A single aspartate sits on a loop at the edge of an otherwise helical site on FlgN from Oscillibacter, the target here. Around it, leucines, valines and aromatic rings mingle with charged side chains.

The target sequence: MNKSGFRDYLVFLRDLGATLDEITEVEQKKAEFVQTDDLDGLNECMKREQALSLTMRSCDQKRDAMLLSLGLQGVRLRELLNYAPAEYREETKKTVEQLCRQYALYRGAFEVARDTLECNLHQVEKILRAADPDAGAQTGYQEESPQLPPRLRTDFRA

The starting minibinder, 69 residues long: MSRREARRIVRLIAQYISAYLPELNEEAERVRRLAEGEDDDDEEFISALREFAREAREKLRRFEPRIRL

Folding the sequences together gives this model.
């Protein structure tokens, strides 16, 4: 195992984690700017997201190349500690744990975005149904919300 | 919901959807423009919105995180 190359990979993983944090921040800001009708903020977030997407594509290619050069092709992040030189074991554990946390936050921001998109699109579809003169069944949505069971407070999608 | 309120809500939603699905920017812009134009025919607005919603549903079905570790 090339110990210098392995250390360089840990540095790369920390840089990747910082990029994930930046993407997570942009996703969270996009939701806030939409709710406050801040078009300038939203456009700036979209520009940052495009630049970060290119950075992440480059990172994916670099990650694959670095693993190949270490003889660790196909080694998953959670398995990396099993291959760490003894002197890098503690640093590897900390790096992997932090990157896993950063990725989980990124995945969470993505799931919130997906859920919000689904809800917003559903509302548009309801508006379109109300506008359809042949729909006929619009009366069910206008006056009877008080009849709904309390459990609907947990997921308005139902 | 009033027609004016529905158009305001649609403007916000079209903006939000295009922020996450930038391939729909042109369609969202058309919908927002028609939602603001009170002189425009409701038929043109509803037609544009229907097409936007159809395309957004199609893209959302494939909406997945781009980054995998």
């Amino acid at each position: 195992m090339n110990k210098s190359g392995f250390r360089d990979y840990l540095v790369f993983l920390r840089d990747l984690g910082a990029t994930l944090d930046e993407i997570t921040e942009v996703e969270q800001k996009k939701a806030e700017f939409v709710q406050t009708d801040d078009l300038d903020g939203l456009n700036e977030c979209m520009k940052r997201e495009q630049a970060l997407s290119l950075t992440m594509r480059s990172c994916d290619q670099k990650r694959d190349a670095m693993l190949l050069s270490l003889g660790l092709q196909g080694v998953r992040l959670r398995e990396l500690l099993n291959y760490a030189p003894a002197e890098y074991r503690e640093e590897t554990k900390k790096t992997v744990e932090q990157l896993c946390r950063q990725y989980a936050l990124y995945r969470g921001a993505f799931e919130v975005a997906r859920d919000t998109l689904e809800c917003n699109l559903h509302q548009v579809e309801k508006i379109l149904r109300a506008a359809d003169p042949d729909a006929g069944a619009q009366t069910g949505y206008q006056e009877e919300s008080p009849q709904l069971p309390p459990r609907l407070r947990t997921d308005f999608r139902a | 919901m009033s027609r004016r309120e529905a158009r305001r809500i649609v403007r916000l939603i079209a903006q939000y959807i295009s922020a996450y699905l930038p391939e729909l920017n042109e369609e969202a812009e058309r919908v927002r423009r028609l939602a603001e134009g009170e002189d425009d025919d409701d038929e043109e607005f509803i037609s544009a919105l229907r097409e936007f919603a159809r395309e957004a549903r199609e893209k959302l079905r494939r909406f997945e995180p781009r980054i995998r570790l």

The binder meets the site with its first helix, third helix and C-terminal tail. Each trial mutates the best design so far, the incumbent. All structures and outcomes here are computed, and none comes from an experiment.

Trial 1 changes the binder's Leu60 to Ala, Phe63 to Tyr and Glu64 to Leu, and the predicted binding is on par with the incumbent's. In the third helix, Ala60 still reaches the target's Leu117 but loses Glu118. In the tail, Tyr63 keeps the target's Phe110 and Arg114 while trading Leu117 for Ala113, and position 64 stays peripheral. The starting design remains the incumbent.

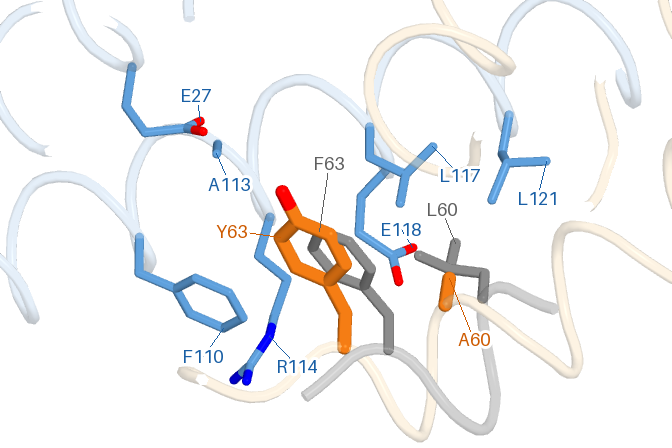
Phe63 to Tyr and Leu60 to Ala near the target's Phe110, Arg114 and Leu117, with old side chains gray, new ones orange and target residues blue. Each close-up shows one of several predicted models, with close polar atoms joined by dashes; only those that persist from model to model count as bonds in the text.

Trial 2 makes Met1 to Pro, Ala19 to Ser and Arg66 to Lys, and the complex is predicted to be tighter. In the first helix, Ala19 hydrogen-bonds to the target's Lys30 through its backbone, whereas Ser19 does so with its side chain. Pro1 has no steady contact, and Lys66 gives up the arginine's hydrogen bonds to the target's Ser53 and Tyr106. The serine is a plausible contributor, but no mutation is isolated. All three carry forward.

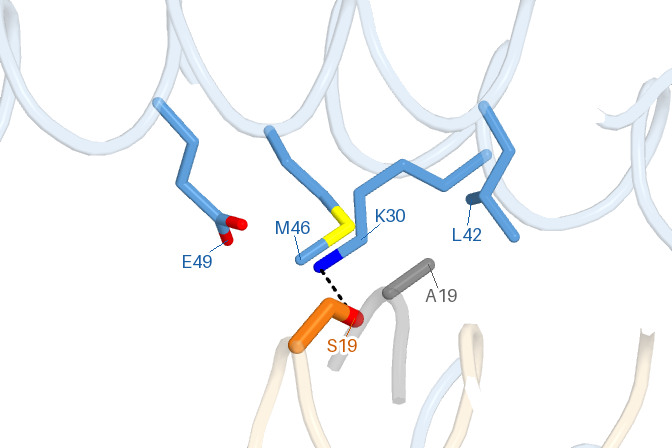
Ala19 to Ser beside the target's Lys30, Leu42 and Met46.

Trial 3 brings Pro1 to Tyr, Ala6 to Tyr and Gln15 to Phe, whose expected effect is weaker binding. Tyr1 finds no partner, while Tyr6 rests against the target's Ile127 and Phe156. Phe15 keeps the glutamine's neighbors on the target, Leu39, Leu42 and Met46, but cannot hydrogen-bond to Asn43. That loss may outweigh the added bulk, and the mutations are dropped.

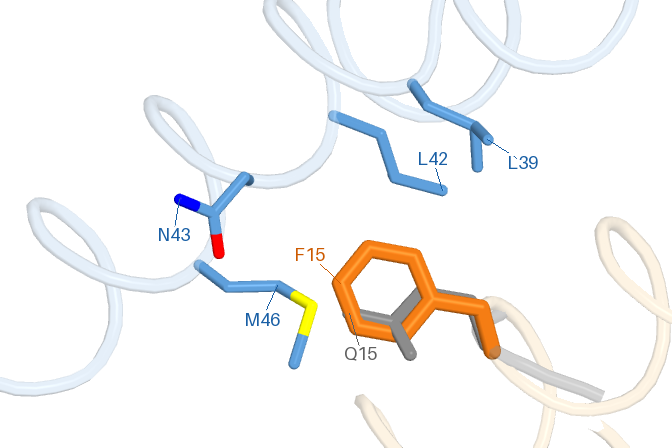
Gln15 to Phe among the target's Leu39, Leu42, Asn43 and Met46.

With Arg7 to Lys in trial 4, modelled binding comes out about equal. Neither side chain makes lasting contact with the target from this spot on the first helix, and the charge is unchanged. Arg7 stays.

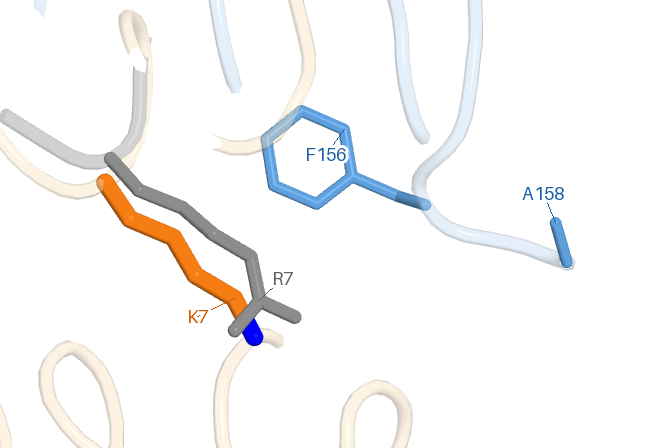
Arg7 to Lys, shown with the target's Phe156 and Ala158.

Trial 5 evaluates Val10 to Leu, Ser19 to Ala and Leu60 to Ile, which hurt predicted binding badly. Leu10 touches the target's Pro146, Ala19 returns to a backbone bond with Lys30, and Ile60 exchanges Glu118 for Leu121. The binder's Gln15 also loses its bond to the target's Asn43. A disturbed first helix could be responsible, though the blame cannot be divided. None is kept.

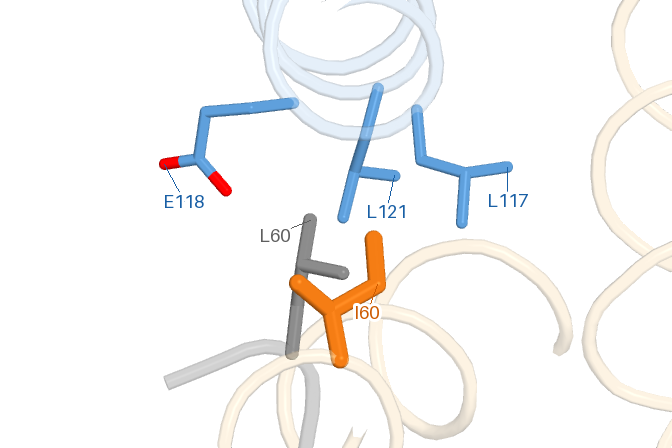
Leu60 to Ile next to the target's Leu117, Glu118 and Leu121.

Trial 6 changes Tyr16 to Lys, and predicted binding goes up. The tyrosine, in the first helix, lies against the target's Lys30, Val34, Leu42, Thr116 and Leu117. The lysine instead forms a salt bridge with Asp37, the loop aspartate, hydrogen-bonds to the backbone of Val34 and touches Asn120. Its long, positively tipped chain appears to suit the loop's oxygen atoms well enough to repay the lost ring. This becomes the incumbent.

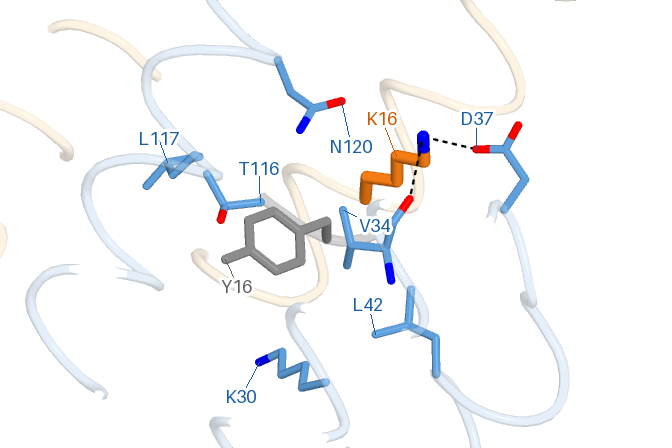
Tyr16 to Lys with the target's Val34, Asp37 and Asn120.

Trial 7, Ile67 to Val, leaves the binder on par with the incumbent in the prediction. The shorter tail residue loses the target's Ile23 but keeps Leu20, Met56 and Tyr106, along with its backbone hydrogen bonds to Tyr103 and Tyr106. Those seem sufficient, but with nothing gained, Ile67 stays.

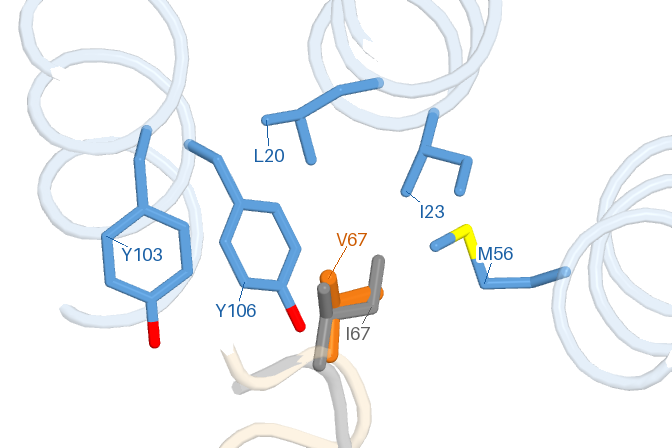
Ile67 to Val among the target's Leu20, Ile23, Met56, Tyr103 and Tyr106.

In trial 8, the complex with the Tyr20 to Glu variant is computed to be less tight. At the end of the first helix, the tyrosine nestles among the target's Lys30, Val34, Ala113, Thr116 and Leu117. Glutamate gains a salt bridge to Lys30, but abandons that packing and brings its negative charge close to the target's Glu27 and Glu49. Both costs probably matter, and Tyr20 is retained.

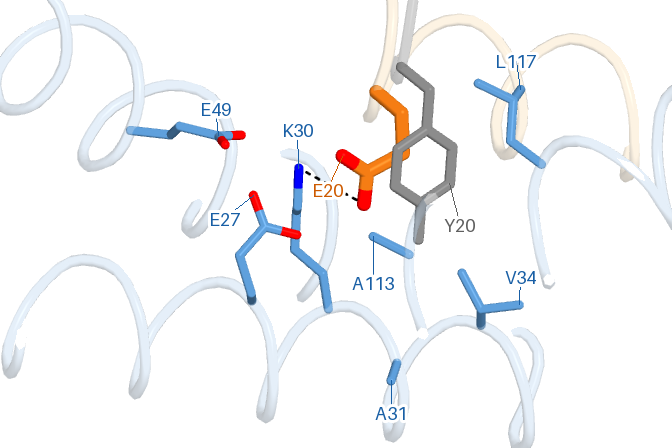
Tyr20 to Glu near the target's Glu27, Lys30, Glu49 and Leu117.

The expected effect of Arg50 to Lys, trial 9, is neither stronger nor weaker binding. Both side chains lean from the third helix onto the target's Leu128, and lysine adds a salt bridge to Asp132. Perhaps water competes too well for that pair to add much. The incumbent stands.

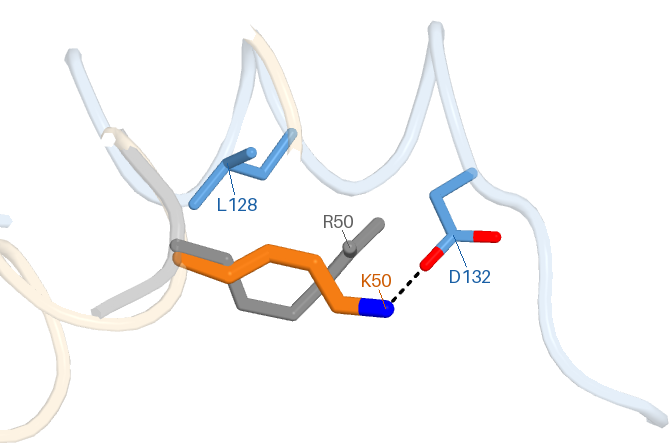
Arg50 to Lys with the target's Leu128 and Asp132.

With Ile17 to Leu, Tyr20 to Glu and Ile46 to Leu in trial 10, predicted binding comes out far weaker. Glu20 again pairs with the target's Lys30 while sitting near Glu49. Leu17 holds the target's Leu117 and Leu121 but loses Asn120, as does the binder's Lys16, and Leu46 settles against the target's Ala131. Given trial 8, the glutamate probably explains part of the drop. All are discarded.

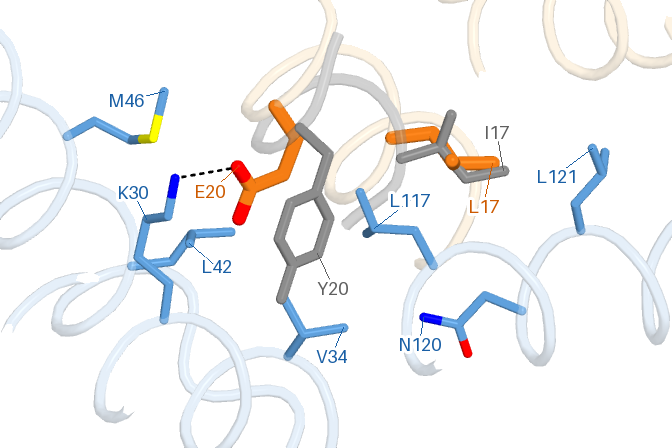
Tyr20 to Glu and Ile17 to Leu near the target's Lys30, Leu117, Asn120 and Leu121.

Trial 11 evaluates Lys16 to Leu, Leu49 to Lys and Arg68 to His, which sharply hurt modelled binding. The binder shifts on the target, and Leu16 lies against Leu42 and Met46 with no link to Asp37. The binder's Lys49 loses the leucine's hydrophobic contact with the target's Val124 and only grazes Leu128, while His68 lacks the backbone bond to Arg63. With both helices and the tail affected, no single cause stands out. The incumbent holds.

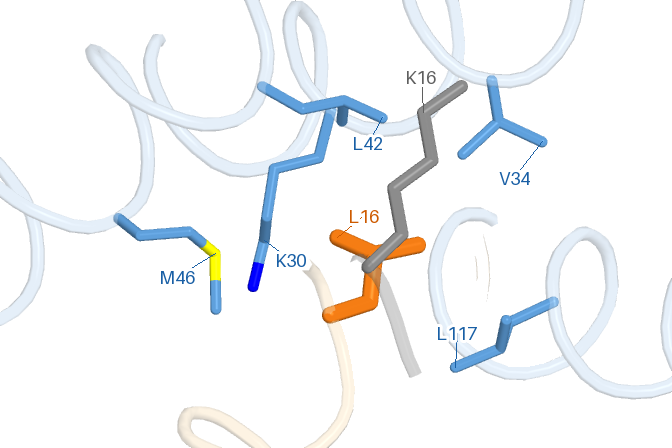
Lys16 to Leu near the target's Val34, Leu42 and Met46, with the old binder laid onto the new pose.

Trial 12 changes Ile13 to Leu, and predicted binding stays put. Either isomer reaches the target's Asn120, Gln123 and Val124 from the first helix, suggesting that the branching matters little here. Ile13 remains.

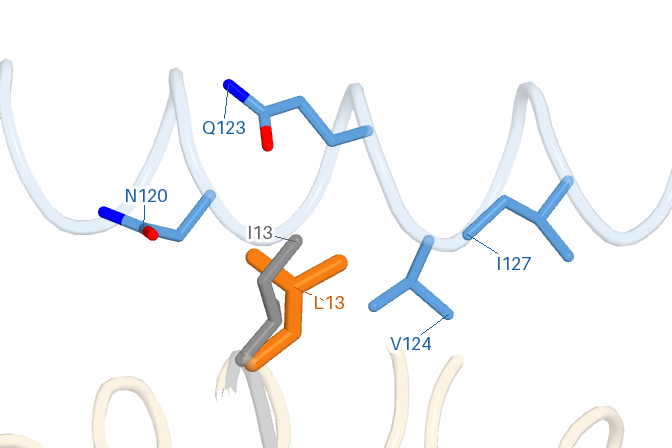
Ile13 to Leu against the target's Asn120, Gln123 and Val124.

Trial 13, Arg50 to Gln, gives a binder predicted to match the incumbent. Glutamine covers the target's Leu128 as arginine and lysine do, so charge appears dispensable at this position. The mutation is not carried forward.

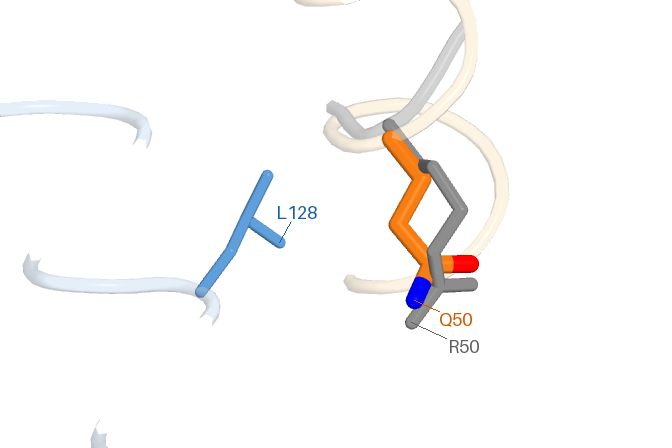
Arg50 to Gln beside the target's Leu128.

In trial 14, the Lys16 to Thr variant is predicted to bind less tightly. Threonine still touches the target's Val34 and Asn120, but this short, neutral residue makes neither the salt bridge to Asp37 nor the bond to the Val34 backbone. That points to the lysine's charged tip as the valuable part, and Lys16 stays.

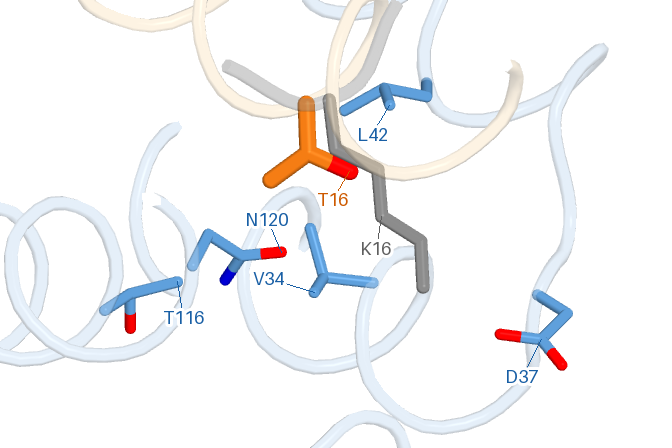
Lys16 to Thr with the target's Val34, Asp37 and Asn120.

Trial 15 combines Pro1 to Met, Ser19 to Ala and Pro65 to Glu, and the expected effect is weaker binding. Met1 only brushes the target's Ile127, and Ala19 keeps the contacts that serine makes in this incumbent. The clear change is in the tail, where Pro65 sits against the target's Tyr106, Arg107 and Phe110 but Glu65 finds no stable hold. The binder's Lys66 and Ile67 lose contacts too, making the missing proline the leading suspect. The set is dropped.

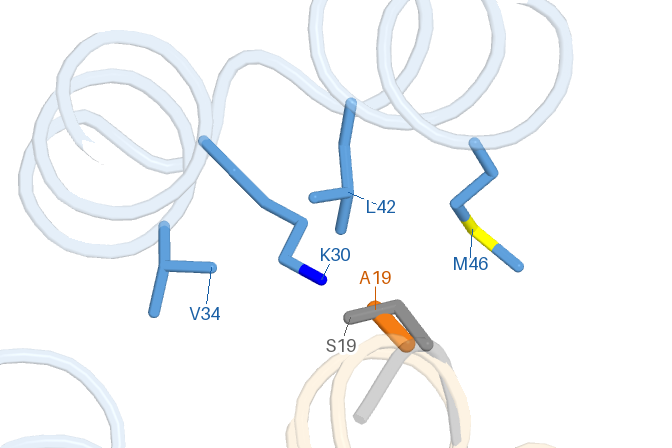
Ser19 to Ala beside the target's Lys30, Leu42 and Met46.

With Ile9 to Leu, Leu12 to Ile and Lys16 to Tyr in trial 16, computed binding comes out about equal. Leu9 stays marginal, and Tyr16 resumes its old packing, giving up the target's Asp37. However, the binder's Arg8 now forms a salt bridge to that aspartate, and Ile12 extends its reach to the target's Val34, Asp38 and Leu42. These gains may offset the missing lysine. The incumbent is unchanged.

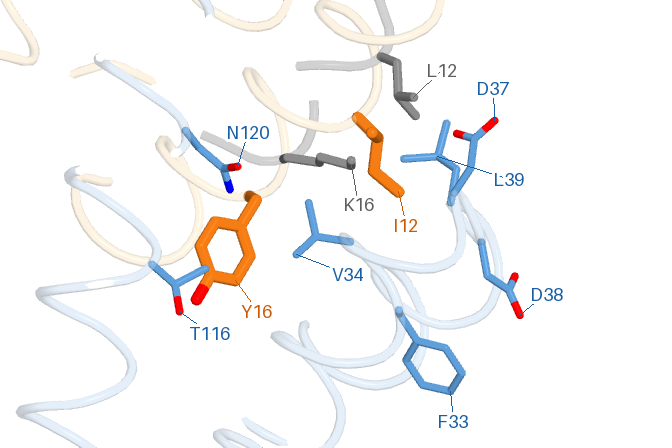
Lys16 to Tyr and Leu12 to Ile near the target's Val34, Asp37, Asp38 and Leu39.

The best design overall is the one from trial 6, carrying Met1 to Pro, Tyr16 to Lys, Ala19 to Ser and Arg66 to Lys. It is predicted to bind far better than the start, with a confidently modelled interface.

Its sequence: PSRREARRIVRLIAQKISSYLPELNEEAERVRRLAEGEDDDDEEFISALREFAREAREKLRRFEPKIRL

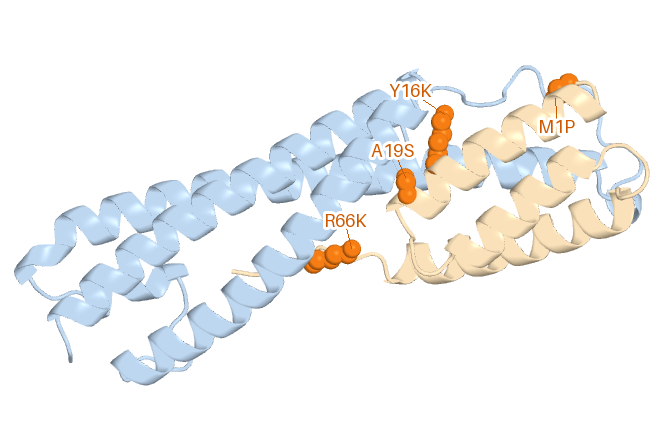
The final complex, with the target pale blue, the binder pale orange and side chains that differ from the start as orange spheres.

The predictions favor a binder that offers the target's Asp37 a positive partner, most clearly lysine at position 16, and keeps tyrosine at 20 against Val34 and Leu117. Results from combined mutations also lean toward a hydrogen-bonding glutamine at 15, a hydrophobic residue at 49 and proline at 65. In the model, hydrophobic side chains at binder positions 13, 17, 60 and 63 line the target's long helix, and Arg57 pairs with its Glu118 and Glu125. The tail is held by backbone hydrogen bonds and branched hydrophobic residues at 67 and 69. Positions 7, 13, 50 and 67 tolerate the modest swaps tried. The predictions argue against shortening Lys16 to threonine, and against an acid at 20, where one salt bridge comes with lost packing and like-charged neighbors.